The target is interleukin-9 from turtles (Testudines), possibly a single domain of the protein.

Target sequence: MLSYIVFCCGLLCVQAHMYCRVEEIIRNTHELLAENFETCDCSLTSSCLCLPISWTGCELSCFVDGFKRMNETLQVGVDVRDTIRHVHRSLSQLQKKTCKNLLTCRGPCHTNSTGNIEKFLTLVKTTFQQVRKEKSGKK

Starting minibinder sequence: QADVAAHFSQEDLQFYEQNQAEFDRAFGGDNGGQYLKEILQSGNYDEDDVDYFQYRRRRILRRQRRQ

Backbone model:
């Protein structure tokens, strides 16, 4: 009963595949970096939106908070807002769903310093590029 | 404020079936297309899963209109 054995093993070995949206976060953040958002030097002024770029505590919470503020405060077209909202929801899902050994961080964001949208998005993108590299490079 | 329960319509399901390749292509080799297939088959989904589907649908429709 080879097919019976394969069927049972396939059912027992099928993992619930947790889709963490890492590739989508990278792509959408890259797309947002191509937008001409208003920027400033947040160490000198806050004439633009200034977002966490260094912190203590949970890194993921800082990313969620930053995208939440972008969604709430930026005046952008429908497509850009749709992208911002989607990244915010994708990051929020990472907090709710366990991604195996990658993002188990819980707790508040304690911001130490802020940067403009370009710096924040660059940090999000590079962070998730590193997450992707570690996931695929483990052998 | 009253919450609206998330739900897939029959039109959403038809759009998915007619555009499965586009859902897979848009994910660039990630398992997002398979994920959407699994939640649609199981019925085990939440508001975020519906929002994720609608986001992908909007991206596909935008690409189709630009052609």
């Amino acid at each position: 009963m080879l097919s019976y054995i394969v069927f049972c093993c396939g059912l027992l070995c099928v993992q619930a595949h947790m889709y963490c949206r890492v590739e989508e976060i990278i792509r959408n953040t890259h797309e947002l970096l191509a937008e001409n958002f208003e920027t400033c030097d947040c160490s000198l002024t806050s004439s633009c939106l200034c977002l966490p770029i260094s912190w203590t505590g949970c890194e993921l919470s800082c990313f969620v908070d930053g995208f939440k503020r972008m969604n709430e405060t930026l005046q952008v077209g429908v497509d850009v807002r749709d992208t911002i909202r989607h990244v915010h929801r994708s990051l929020s899902q990472l907090q709710k769903k366990t991604c195996k050994n990658l993002l188990t961080c819980r707790g508040p964001c304690h911001t130490n310093s802020t940067g403009n949208i370009e710096k924040f998005l660059t940090l999000v993108k590079t962070t998730f590029q590193q997450v992707r590299k570690e996931k695929s490079g483990k052998k | 404020q009253a919450d609206v329960a998330a739900h897939f319509s029959q039109e959403d399901l038809q759009f998915y079936e007619q555009n499965q390749a586009e859902f897979d292509r848009a994910f660039g080799g990630d398992n997002g297309g398979q994920y959407l297939k699994e939640i649609l088959q199981s019925g085990n989904y939440d508001e975020d899963d519906v929002d994720y589907f609608q986001y992908r649908r909007r991206r596909i429709l935008r690409r189709q209109r630009r052609q």

All structures and binding effects described here are computed, and only experiments could confirm them.

The first design combines the binder mutations D30G and Y35F. D30, in a loop, packs against the target's E23, while Y35, in helix 2, grazes the target's H17 and Y19. The pair is predicted to be strongly deleterious. No reliable binding pose emerges, so the new contacts are unknown. Glycine may loosen the loop, though the lost tyrosine hydroxyl could also matter.

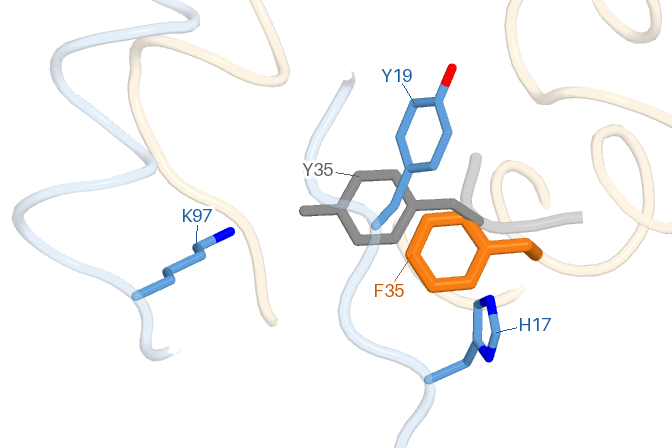
Y35F near target H17, Y19 and K97, overlaid on the earlier pose, with the old side chain gray, the new one orange and target residues blue. Here and below, any dashes link polar atoms that lie close in one sampled model; the description keeps to bonds found in a majority of the models.

The starting binder, still the current lead, next receives G32I and Y52T. G32, in helix 2, has no steady contact; Y52, in helix 3, packs against target R21, E24 and H86 and hydrogen-bonds to E24. The predicted effect is neutral, and neither mutation is kept. In a shifted pose, I32 rests on target Y19, while T52 hydrogen-bonds to R21 and packs against H86. The new contacts may offset the loss of the ring.

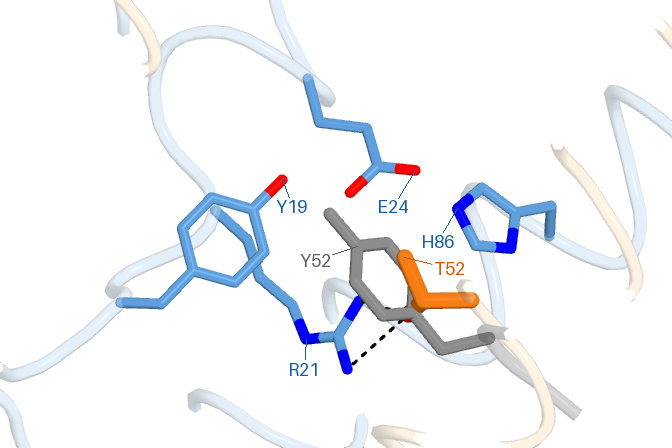
Y52T with target Y19, R21, E24 and H86.

D48E and R62K both preserve charge in helix 3. D48 forms salt bridges with target R21 and R89 and touches Q93; R62 packs against and pairs with target D79. Together they are computed to be unfavorable, leaving the pose uncertain. Charge alone seems insufficient at one or both sites, where reach and shape may also count.

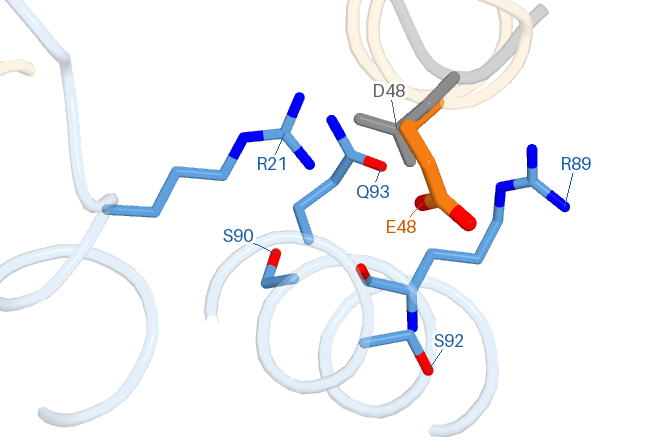
D48E overlaid on the earlier pose, with target R21, R89, S90, S92 and Q93.

Another design pairs E47L with Y52W. E47, in helix 3, only brushes target R89, whereas Y52 lies against R21, E24 and H86. This combination is predicted to destabilize the complex, and the binder cannot be placed with confidence. Removing an acid near R89 could be costly, as could fitting a larger ring, but the two effects cannot be separated.

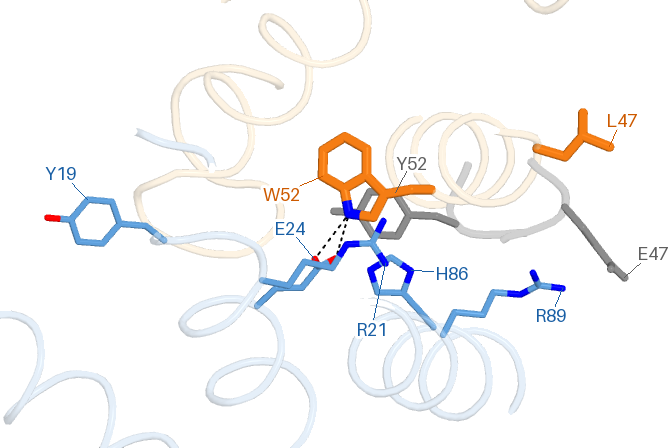
Y52W and E47L with target Y19, R21, E24, H86 and R89.

G32R and D49E alter positions in helices 2 and 3 that have no steady contact with the target. The computed result is highly unfavorable, with no dependable pose. The original contacts offer no explanation.

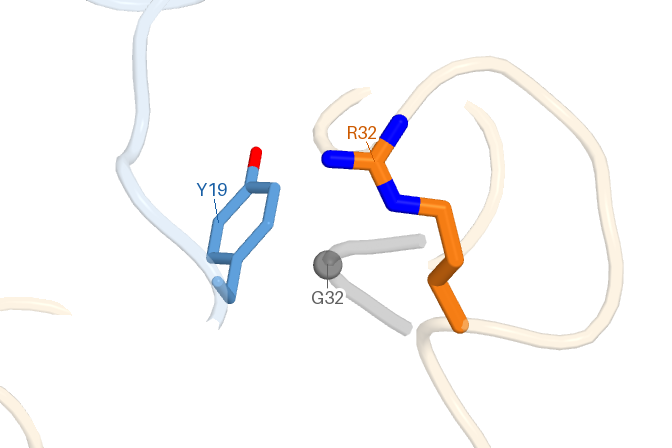
G32R beside target Y19, superimposed on the earlier pose.

D48E returns alongside Y52E, changing both the aspartate that bridges target R21 and R89 and the tyrosine that hydrogen-bonds to E24. The design is predicted to be strongly deleterious. Its pose is unresolved, but a glutamate at 52 would plausibly repel E24 while giving up the ring's packing.

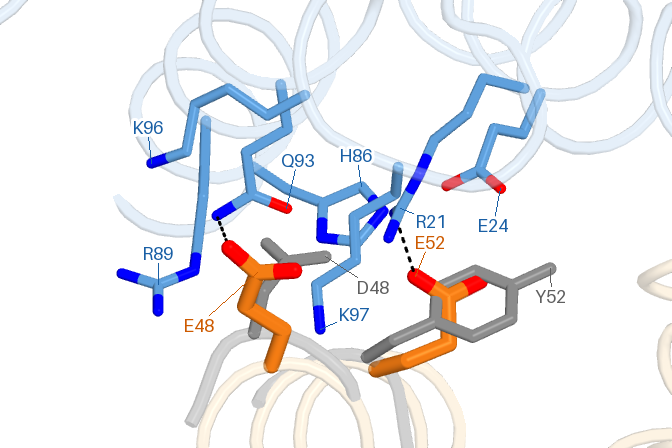
Y52E and D48E with target R21, E24, H86, R89, Q93, K96 and K97.

G28R replaces a loop glycine that lightly touches target R27, and Y52K replaces the ring lying between R21, E24 and H86. A large destabilization is predicted, and no trustworthy pose is found. Each mutation brings positive charge toward a target arginine, although repulsion is only a possible contributor.

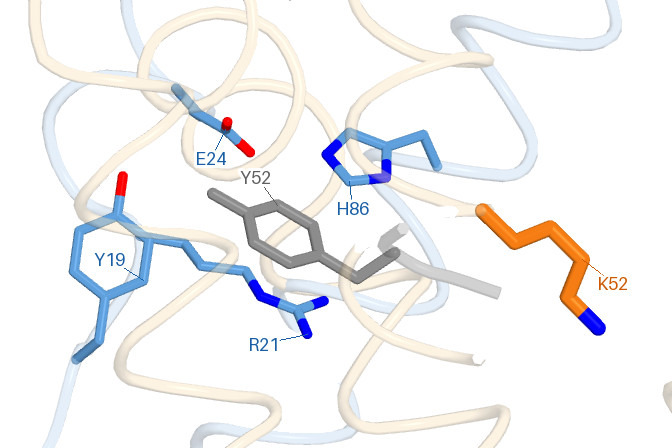
Y52K on the earlier pose, with target Y19, R21, E24 and H86.

In the next design, G32D adds an acid at a position without steady contacts, and R59M replaces the helix 3 arginine that pairs with target E31. These mutations are computed to be very unfavorable. The binding mode is unclear, but methionine cannot form the salt bridge, which may account for part of the loss.

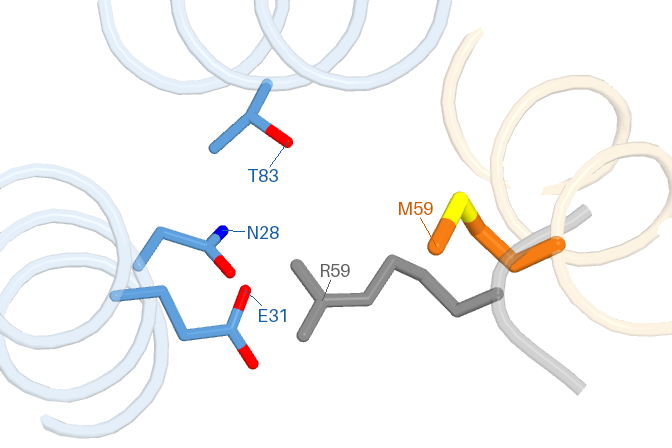
R59M with target N28, E31 and T83.

A26M is tested with Y55T. A26, in helix 1, just reaches target R27; Y55, in helix 3, hydrogen-bonds to target N28 and packs against D82 and H86. The prediction is strongly deleterious, with no settled pose. Threonine is probably too short to span these partners, and it favors helices only weakly, though A26M may share responsibility.

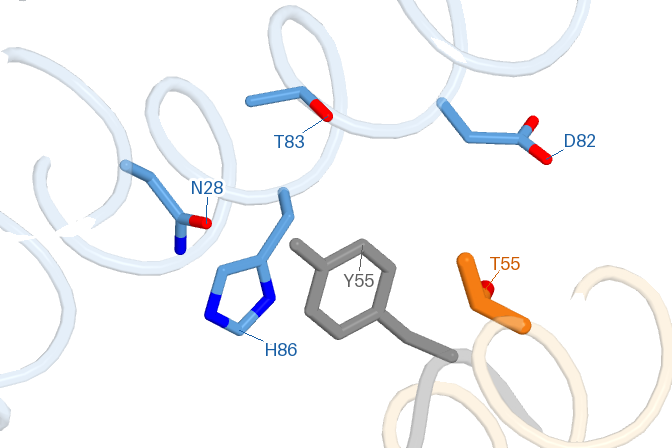
Y55T with target N28, D82, T83 and H86.

F27Y and D30N are modest changes to the binder's loop, where F27 skims target E24 and R27 and D30 rests on E23. They are predicted to destabilize the complex, whose arrangement becomes uncertain. The light original contacts do not explain why.

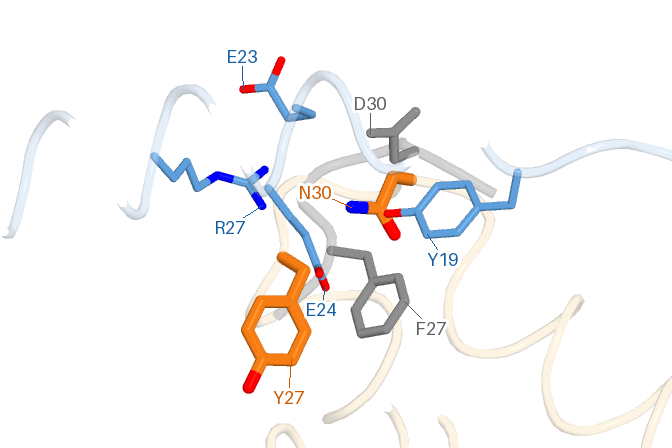
F27Y and D30N overlaid on the earlier pose, with target Y19, E23, E24 and R27.

R59Y and R62F put aromatic rings in place of the arginines that pair with target E31 and D79. The substitutions are computed to be highly unfavorable and yield no credible pose. These acidic partners probably need positive charge opposite them, which neither ring supplies.

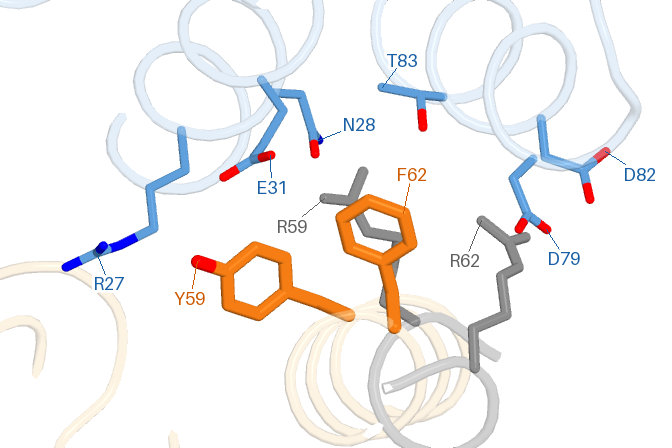
R59Y and R62F with target R27, N28, E31, D79, D82 and T83.

Y35D and Y52R replace the tyrosine at the edge of target H17 and Y19 and the tyrosine bonded to E24. This design is predicted to be neutral and is not carried forward. D35 grazes H17 and M18, while R52 packs against R21 and E24 and forms a salt bridge with E24, at the price of lying near R21's like charge. Binder R56 loses its own bridge to E24 and hydrogen-bonds to N28, which Y55 releases. The interactions appear to be redistributed without net gain. Since the lysine design fared much worse, charge at 52 cannot alone explain both results.

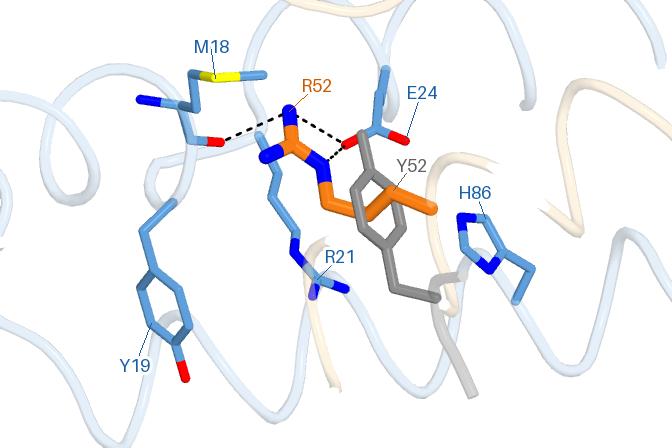
Y52R with target M18, Y19, R21, E24 and H86.

G28T adds a side chain to the loop near target R27, and Y52F removes the hydroxyl from the tyrosine that hydrogen-bonds to E24. The pair is predicted to be deleterious, and its placement is doubtful. Loss of hydrogen bonding at 52 is a possible cause, as is a loop that needs glycine's flexibility at 28.

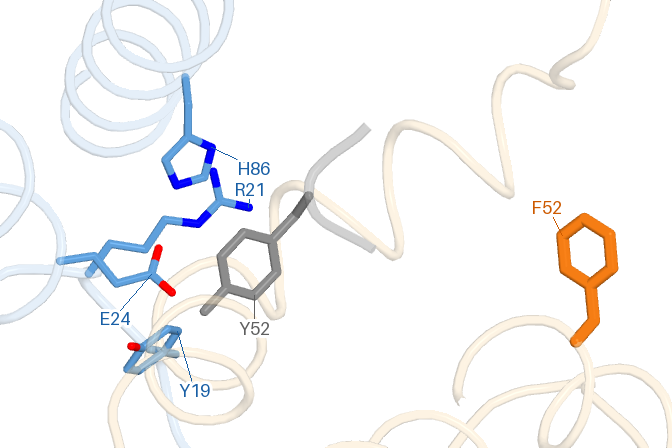
Y52F superimposed on the earlier pose, with target Y19, R21, E24 and H86.

Y55F and R62Q change the tyrosine bonded to target N28 and the arginine paired with D79. The outcome is computed to be unfavorable, again without a reliable pose. A hydroxyl and a positive charge disappear together, and either loss could be responsible.

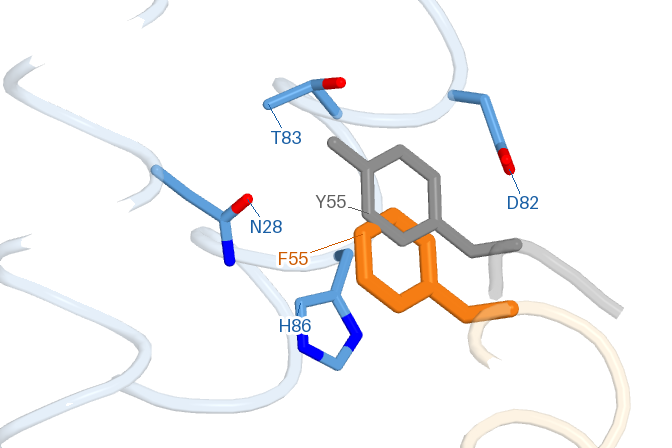
Y55F with target N28, D82, T83 and H86.

G32A and D51E each add a carbon to the starting binder. G32 has no steady partner, while D51, in helix 3, packs against target R89 and forms a salt bridge with it. The design is predicted to be beneficial and becomes the current lead. E51 retains the R89 interactions, adds a salt bridge to R21 and hydrogen-bonds to H86. A32 lightly touches Y19, and binder D48 gains a backbone hydrogen bond with R21. Glutamate's longer reach seems to suit this basic patch, and alanine may also steady helix 2.

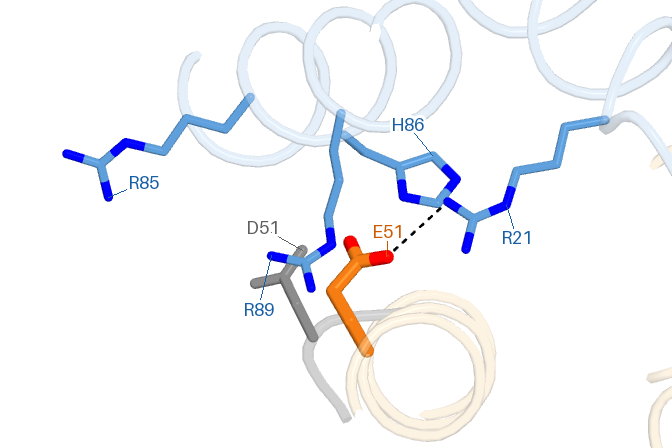
D51E with target R21, R85, H86 and R89.

G29D and Y52W are introduced into this new lead. G29, in the loop, has no steady contact; Y52 now hydrogen-bonds to target Y19 as well as E24 and packs against R21, E24 and H86. The mutations are predicted to stabilize the complex greatly, and both are kept. The pose shifts, with W52 packing against Y19 and R21 and hydrogen-bonding to E24. D29 hydrogen-bonds to Y19 and packs against Y19 and E23, despite the nearby like charge of E24. Binder R56 also gains a hydrogen bond to Y19 and packing against E24. The benefit plausibly comes from enclosing Y19, with the indole offering both a broad surface and a hydrogen-bond donor. Because Y52W was unfavorable alongside E47L in the starting binder, any contribution it makes appears to depend on the accompanying residues.

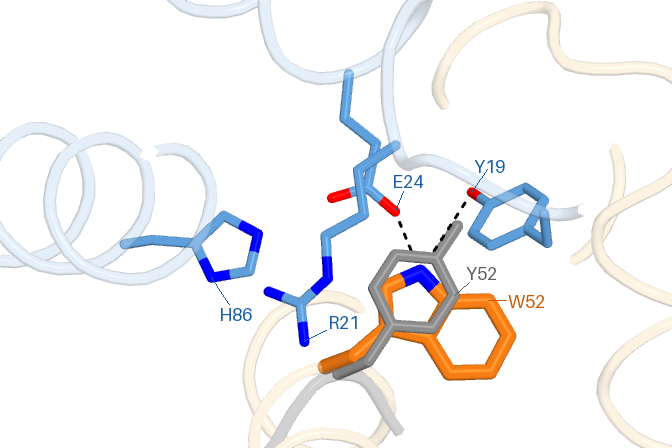
Y52W with target Y19, R21, E24 and H86.

This design, carrying G29D, G32A, D51E and Y52W, is the best overall. It has a confidently modelled interface and is predicted to be far more favorable than the start.

Final sequence: QADVAAHFSQEDLQFYEQNQAEFDRAFGDDNAGQYLKEILQSGNYDEDDVEWFQYRRRRILRRQRRQ

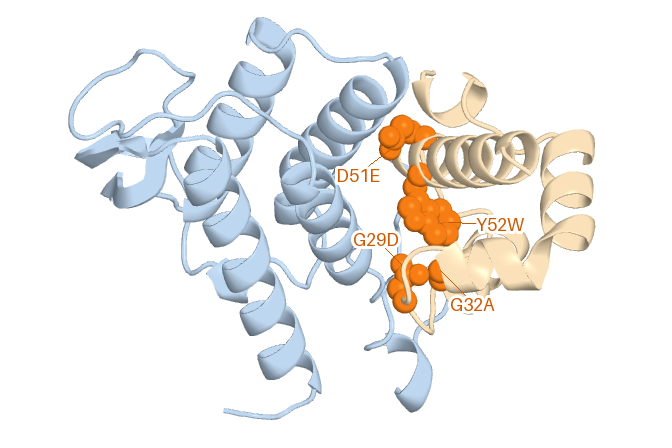
The final complex, with the target pale blue, the binder pale orange and side chains that differ from the start shown as orange spheres.

For this target, the predictions favor a binder whose helix 3 matches the charges along the opposing surface. Acids at binder positions 48 and 51, preferably aspartate and glutamate respectively, face target R21, H86 and R89. Arginines at 56, 58, 59, 62 and 66 meet target E24, E31, D79 and D82. Between these groups, the favored residues are aromatics that can also hydrogen-bond: Y55 against target N28, D82, T83 and H86, and W52 against Y19, R21 and E24. Binder D29, A32 and Y35 gather around target Y19, while F27 packs against E24 and R27.

The predictions disfavor designs that replace R59 or R62, lengthen D48, remove the hydroxyl or ring of Y55, alter G28 or D30, place a charge at 32, or put glutamate, lysine or phenylalanine at 52. Every mutation was tested with a partner, so these preferences are inferred from combinations rather than established for single residues.